Client: The target is a TFIIB-type domain-containing protein from Archaeoglobi.

Target sequence: MSLRILVCPVCNSTDVELDTGGVSGKYYCKNCGYIGSYVMEMTEGEYEEMHKMEEMKKEHDESK

Starting antibody Fv, numbered sequentially along each chain: VH: EVQLVQSGAEVKKPGSSVKVSCKASGGTSNRAQVSWVRQAPGQGLEWMGGIYLVVDDINYAQKFQGRVTITADESTSTAYMELSSLRSEDTAVYYCARLELSLTRQEPSWGQGTLVTVSS VL: NFMLTQPHSVSESPGKTVTISCTRSSGSITDSKVYWYQQRPGSAPTTVIYRNDERASGVPDRFSGSIDSSSNSASLTISGLKTEDEADYYCQSQDRSPNTFVFGGGTKLTVL

Backbone model:
Amino acid sequence: MSLRILVCPVCNSTDVELDTGGVSGKYYCKNCGYIGSYVMEMTEGEYEEMHKMEEMKKEHDESK
Amino acid sequence: EVQLVQSGAEVKKPGSSVKVSCKASGGTSNRAQVSWVRQAPGQGLEWMGGIYLVVDDINYAQKFQGRVTITADESTSTAYMELSSLRSEDTAVYYCARLELSLTRQEPSWGQGTLVTVSS
Amino acid sequence: NFMLTQPHSVSESPGKTVTISCTRSSGSITDSKVYWYQQRPGSAPTTVIYRNDERASGVPDRFSGSIDSSSNSASLTISGLKTEDEADYYCQSQDRSPNTFVFGGGTKLTVL
């Protein structure tokens, strides 16, 4: 069973921590500065698939 | 390279509203943070508010709470800022700044600015 | 809820080095990332430094950013000053509660 990781819903970084030591009930993304109660939680395999899909979409949009 | 083009200059009467647009192009993603920043003549930069596009999370500076509304239309890659109940001290250049939040690029880009003049 | 304090003006001769400070009034400067913007007269701001010390695209390596936690400040350092560096410079950082952004008051750099 793969370990589950936290992923920033804004920038897809895994560099996410509890904000203010957890007192606020929110997460902080050290990559982009997002602060909020929502984070994505997934396996490493799910993360790789999501990241691959995002990169394919980005390449398509940029090629237009 | 992300490019931001803002709507044109406006002259408004006190008590009215203005809505400024900021259209992004050049390899934009749906993962961005857009800020609105104003600069009164001879003054510094003042952050008004911003939006995280993917999560539609909007934050306003306390000074503008209740008068400013920030929205975005992802289908056109355009963000909007509306300021209501205009007064002469709202005369300023209004800038949008867009932070692309891909894992490989995170420097803000700035729009050209929109002059809003409030006069009776 | 904090302020970022910058000197109102600094000046230095071409070829020299100048440092512009940005001091946070409360909480730690390390709580969030610091950004630096350049604004020439009549122009929109442009990004010089993002995420404390990373140079924006096209910015010469004579521009650098740093953080000093002991003085609770960030610094923009410009070496080998050129007359084209004459501009206003602003620091910016995130206030994590209530999740807003704060600009410093700005510094006018004069290159004599």

Consultant: All structures and binding effects here are inferred by computation, not observed.

Client: What does heavy-chain V54I+R105P do in the first round?

Consultant: It brings a predicted gain and becomes the current lead. In CDR-H2, Val54 only grazes target Pro9 and Val10, whereas the longer Ile54 rests against Val10. In CDR-H3, Arg105 has no stable partner, but Pro105 meets target Asn31. Either new contact could account for the gain.

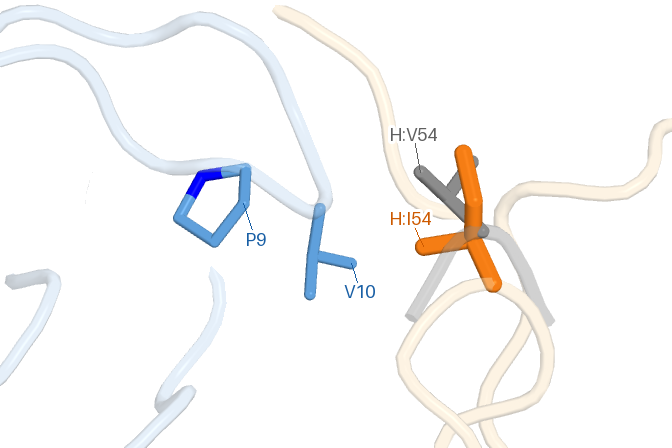
Heavy-chain V54I beside target Pro9 and Val10, with the old side chain gray, the new one orange and target residues blue. Dashes in these pictures mark polar contacts in a single prediction; some don't hold up in repeat predictions, and the text doesn't count them.

Client: What about light-chain S97G?

Consultant: It is predicted to be harmless but no help, so the lead stays. Neither residue at this CDR-L3 position steadily touches the target. Heavy-chain Arg31 loses its hydrogen bond to target Asn12, apparently at little cost.

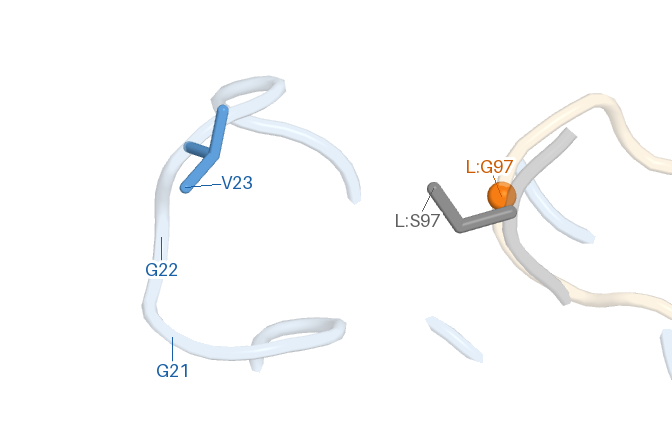
Light-chain S97G with target Gly21, Gly22 and Val23.

Client: And light-chain R51S+R96N?

Consultant: That gives a large predicted loss. In the lead, CDR-L2 Arg51 hydrogen-bonds to target Asn31, while CDR-L3 Arg96 forms salt bridges with target Glu17 and Asp19 and lies against Tyr28 and Ile35. Short, neutral replacements probably cannot do the same, though the variant has no reliable modelled complex to inspect.

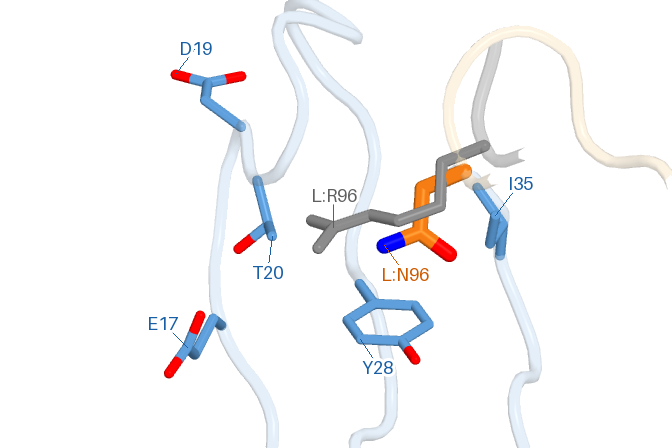
Light-chain R96N with target Glu17, Asp19, Tyr28 and Ile35.

Client: How does light-chain R96M fare?

Consultant: The predicted effect is strongly negative, and the antibody can no longer be placed with confidence. Methionine is long and flexible like arginine but uncharged, which suggests that pairing with target Glu17 and Asp19 is central to this position.

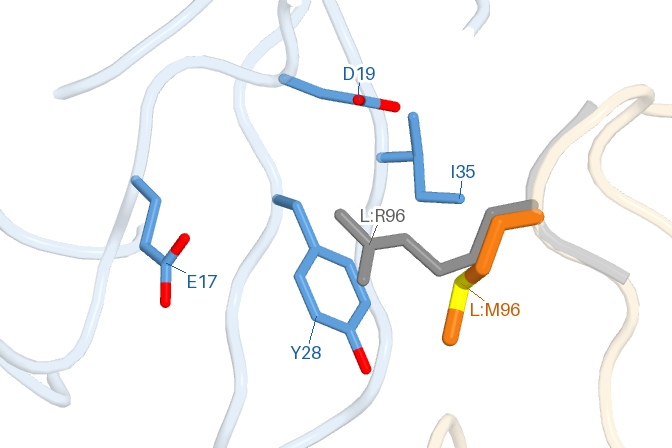
Light-chain R96M with target Glu17, Asp19, Tyr28 and Ile35.

Client: What comes of heavy-chain V55I+P105Y?

Consultant: The pair is predicted to be harmful. CDR-H2 Val55 fits against target Pro9, Val10 and Tyr34, and Ile55 keeps only the latter two. Tyr105 gives up proline's contact with target Asn31, and the heavy-chain Ser102 backbone loses its bond to that residue. New hydrogen bonds elsewhere do not compensate. Either larger side chain may fit poorly.

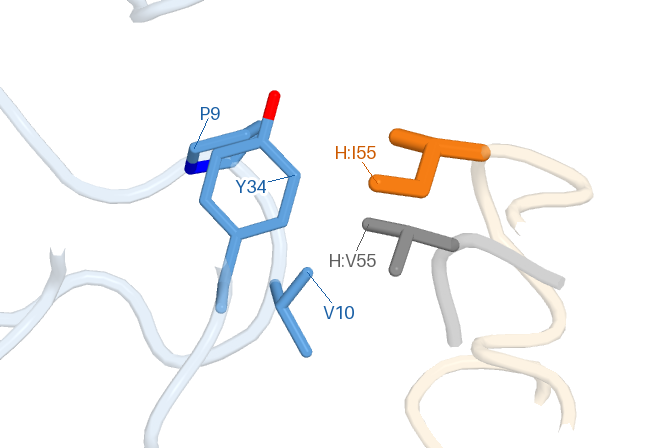
Heavy-chain V55I with target Pro9, Val10 and Tyr34.

Client: And heavy-chain R31W + light-chain S97T?

Consultant: The predicted loss is large, with no dependable placement. CDR-H1 Arg31 hydrogen-bonds to target Asn12 and the backbone of Pro9 and Val10, and forms a salt bridge with Glu54. Tryptophan lacks the charge and most of those hydrogen-bond donors. It is the likelier cause, since light-chain Ser97 has no steady contact.

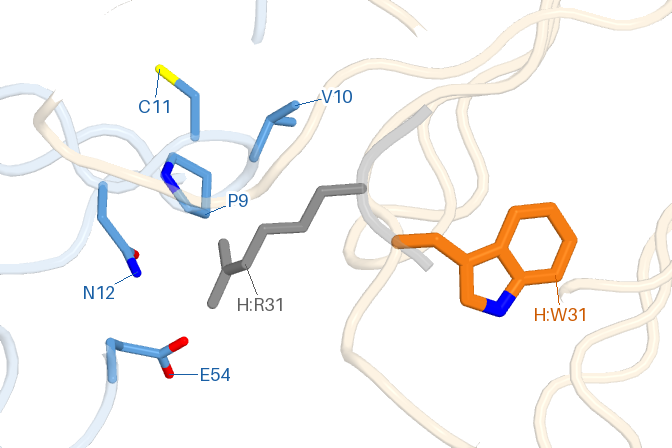
Heavy-chain R31W with target Pro9, Val10, Asn12 and Glu54.

Client: What happens with light-chain S32N+R96K?

Consultant: The predicted effect is negative. CDR-L1 Ser32 only brushes target Tyr28, and Asn32 gains a hydrogen bond to it. Lys96 still lies against target Tyr28 and Ile35 but loses both salt bridges. Positive charge alone may be insufficient without arginine's broad, forked tip, although this round does not separate the edits.

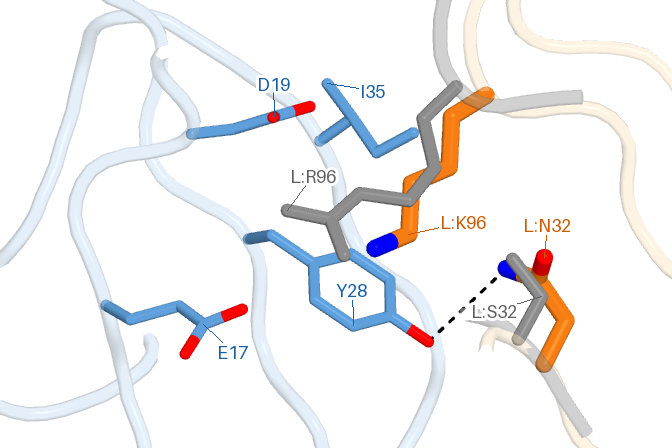
Light-chain S32N+R96K with target Glu17, Asp19, Tyr28 and Ile35.

Client: How about heavy-chain L103D?

Consultant: It is a predicted loss. CDR-H3 Leu103 rests on target Ser13, while Asp103 instead hydrogen-bonds to target His51 and, backbone to backbone, to Cys11. The cost of stripping water from a charged group may outweigh those bonds.

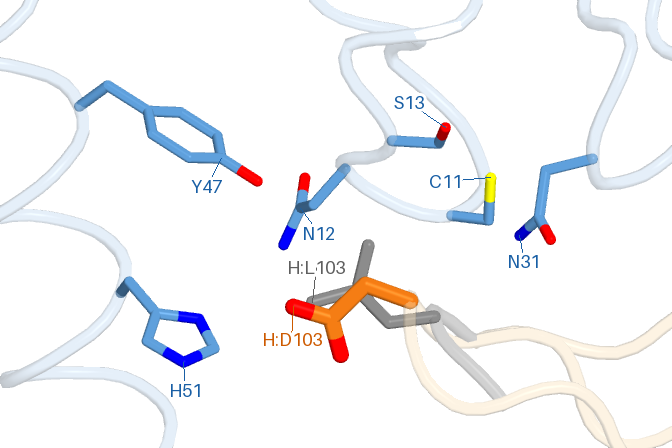
Heavy-chain L103D with target Cys11, Ser13 and His51.

Client: What does heavy-chain Q33R do?

Consultant: It is predicted to be helpful and joins the current lead. CDR-H1 Gln33 has no stable contact, but the longer arginine reaches the backbone of target Cys32 with a hydrogen bond. The heavy-chain Leu103 backbone also gains one to target Asn31. Together these seem to outweigh the lost bond between heavy-chain Arg31 and target Asn12.

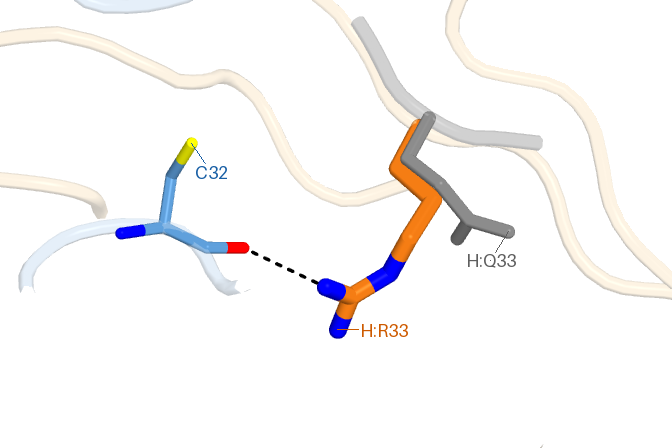
Heavy-chain Q33R with target Cys32.

Client: And heavy-chain R31N + light-chain S32I?

Consultant: They are predicted to be very harmful, leaving no trustworthy complex. Asparagine is neutral, so it cannot keep Arg31's salt bridge with target Glu54, and it may fall short of the Pro9 and Val10 backbone. Ile32 adds bulk near target Tyr28 and could share the blame.

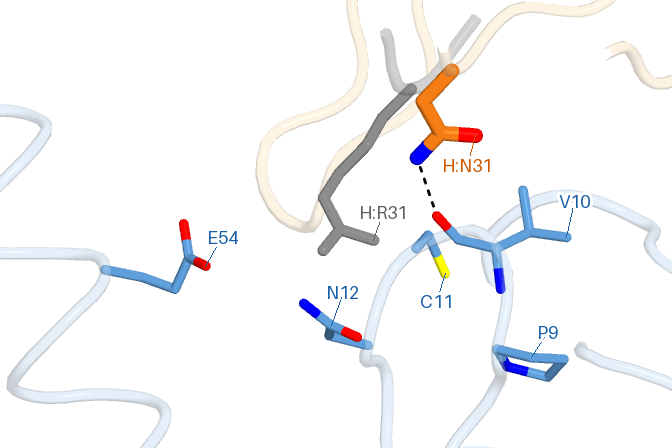
Heavy-chain R31N with target Pro9, Val10 and Glu54.

Client: What about light-chain S32Y?

Consultant: A large predicted loss follows. Tyr32 presses against target Tyr28, which serine hardly reaches, and light-chain Arg96 adds contact with target Asp19. These added contacts do not explain the result.

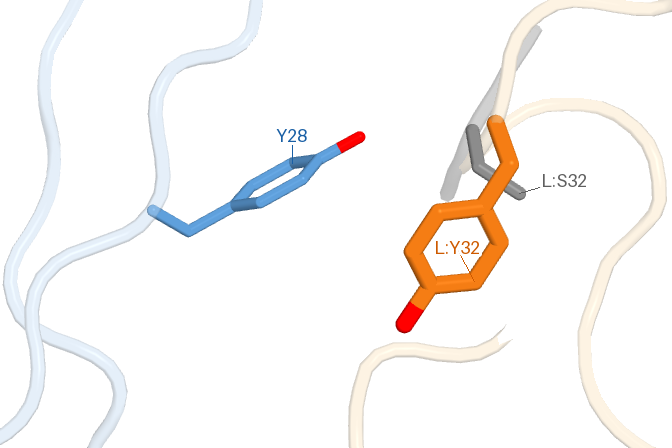
Light-chain S32Y with target Tyr28.

Client: How does heavy-chain L103P compare?

Consultant: The predicted effect is about neutral, so Leu103 stays. Proline trades leucine's contact with target Ser13 and backbone bond to Asn31 for a contact with Asn12. Heavy-chain Leu101 picks up target Cys11, and light-chain Gln94 bonds to target Tyr28, perhaps balancing the exchange.

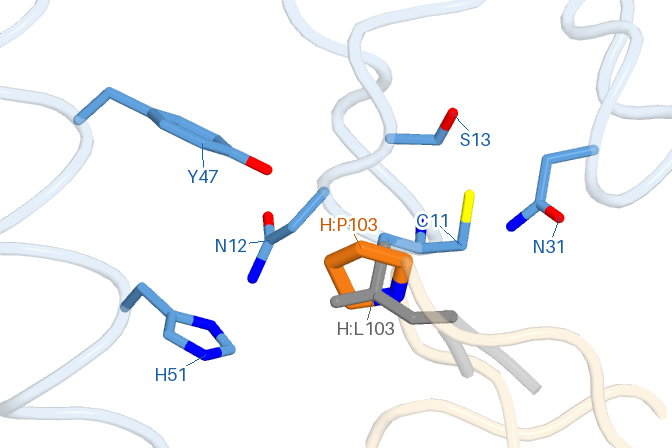
Heavy-chain L103P with target Asn12, Ser13 and Asn31.

Client: What of light-chain R96F+N99F?

Consultant: The predicted effect is strongly negative, and the antibody's position becomes uncertain. Phenylalanine cannot replace Arg96's salt bridges to target Glu17 and Asp19. A second ring may also crowd target Ile35, where CDR-L3 Asn99 sits in the lead.

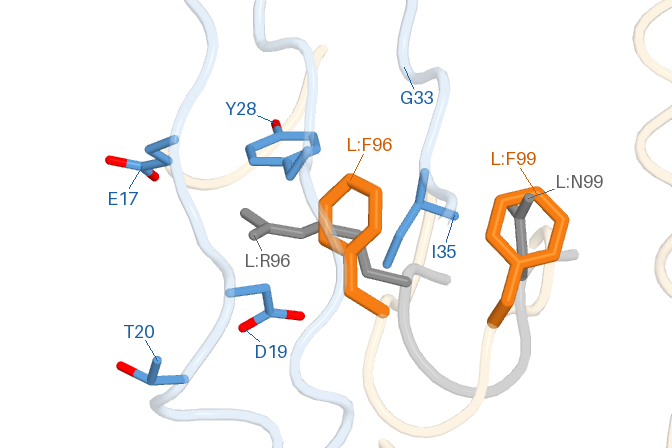
Light-chain R96F+N99F with target Glu17, Asp19, Tyr28 and Ile35.

Client: And heavy-chain L103V + light-chain N99L?

Consultant: This round shows a large predicted loss, without a reliable complex. In the lead, Leu103 touches target Ser13 and bonds to Asn31, while Asn99 meets target Ile35. Valine's branching near the backbone might disturb CDR-H3, or CDR-L3 might need its polar asparagine. The cause remains unresolved.

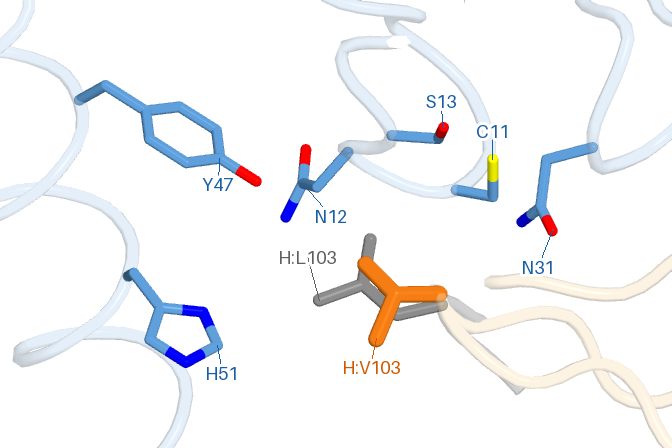
Heavy-chain L103V with target Ser13, Asn31 and His51.

Client: What happens with light-chain S32V+R96F?

Consultant: It is predicted to be very harmful, and no convincing placement emerges. Removing Arg96's charge beside target Glu17 and Asp19 is again a plausible reason, although replacing Ser32 with valine near target Tyr28 may contribute.

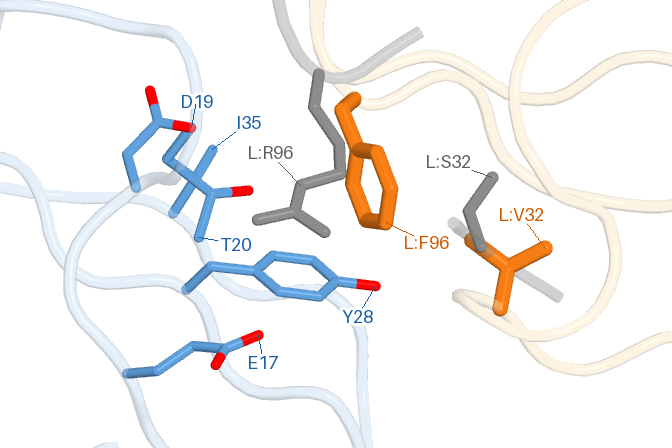
Light-chain S32V+R96F with target Glu17, Asp19, Tyr28 and Ile35.

Client: How about heavy-chain P105D?

Consultant: That is a predicted loss. Aspartate drops proline's contact with target Asn31, and the heavy-chain Leu103 backbone loses its bond there, although heavy-chain Gln106 gains a contact. As with tyrosine earlier, the loop may miss the shape that proline's rigid ring imposes.

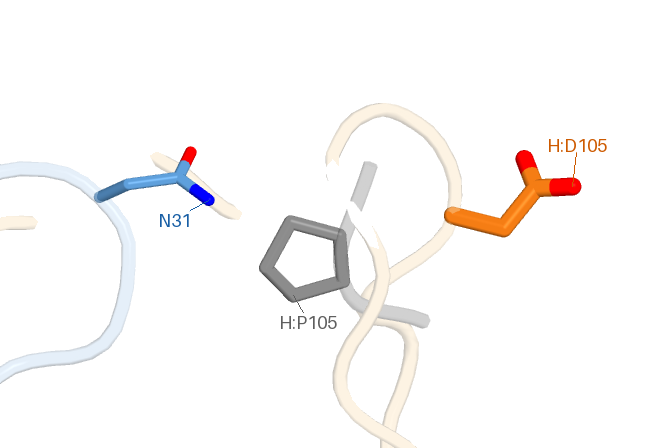
Heavy-chain P105D with target Asn31.

Client: What does heavy-chain L99Q+S102G do?

Consultant: The predicted effect is positive, and both CDR-H3 edits enter the current lead. Neither Leu99 nor Gln99 steadily touches the target, and Gly102 keeps serine's backbone bond to target Asn31. Heavy-chain Asp57 newly meets target Tyr34. The loop may settle differently, but the edited residues' contacts do not explain the gain.

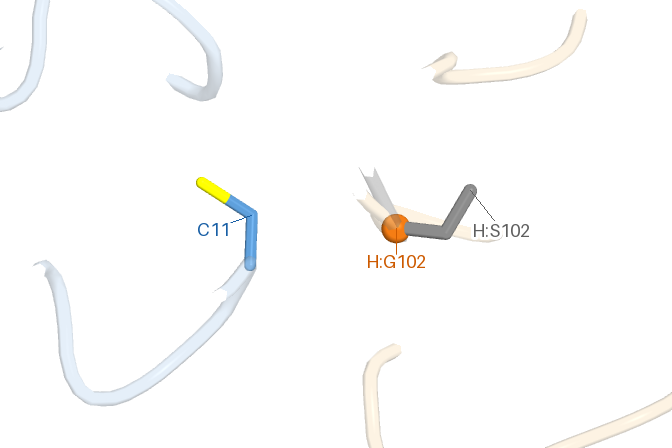
Heavy-chain S102G with target Cys11.

Client: Which design is best overall?

Consultant: The one carrying heavy-chain Q33R+V54I+L99Q+S102G+R105P, with the light chain unchanged. It shows a large predicted gain over the start and a confidently modelled interface.

Its sequence: VH: EVQLVQSGAEVKKPGSSVKVSCKASGGTSNRARVSWVRQAPGQGLEWMGGIYLIVDDINYAQKFQGRVTITADESTSTAYMELSSLRSEDTAVYYCARQELGLTPQEPSWGQGTLVTVSS VL: NFMLTQPHSVSESPGKTVTISCTRSSGSITDSKVYWYQQRPGSAPTTVIYRNDERASGVPDRFSGSIDSSSNSASLTISGLKTEDEADYYCQSQDRSPNTFVFGGGTKLTVL

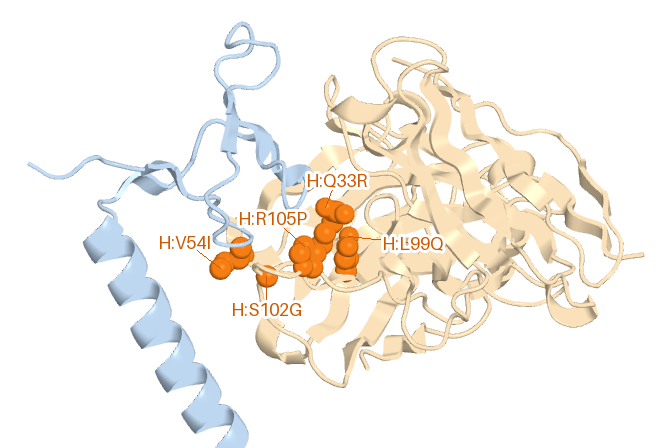
The whole final complex, with the target pale blue, the antibody pale orange and side chains that differ from the start as orange spheres.

Client: What does this target want from a binder?

Consultant: The predictions favor arginine at two anchors: light-chain 96, facing target Glu17 and Asp19, and heavy-chain 31, facing target Glu54 and the Pro9 and Val10 backbone. The evidence is firmer for the first, since the second changes only alongside other edits.

They also favor hydrogen-bond partners for the target stretch from Asn31 to Gly33, supplied by heavy-chain Arg33, Tyr52 and the Gly102 backbone, and by light-chain Arg51 and Gln94. Nonpolar surfaces of heavy-chain Tyr52, Ile54, Val55 and Leu101 cover the patch around target Val10. Proline suits heavy-chain 105, and leucine or proline suits heavy-chain 103.

They argue against replacing either anchor, putting aspartate at heavy-chain 103 or 105, or putting tyrosine at light-chain 32. More tentatively, they disfavor hydrophobic replacements for light-chain Asn99. An extra contact does not by itself mean stronger predicted binding.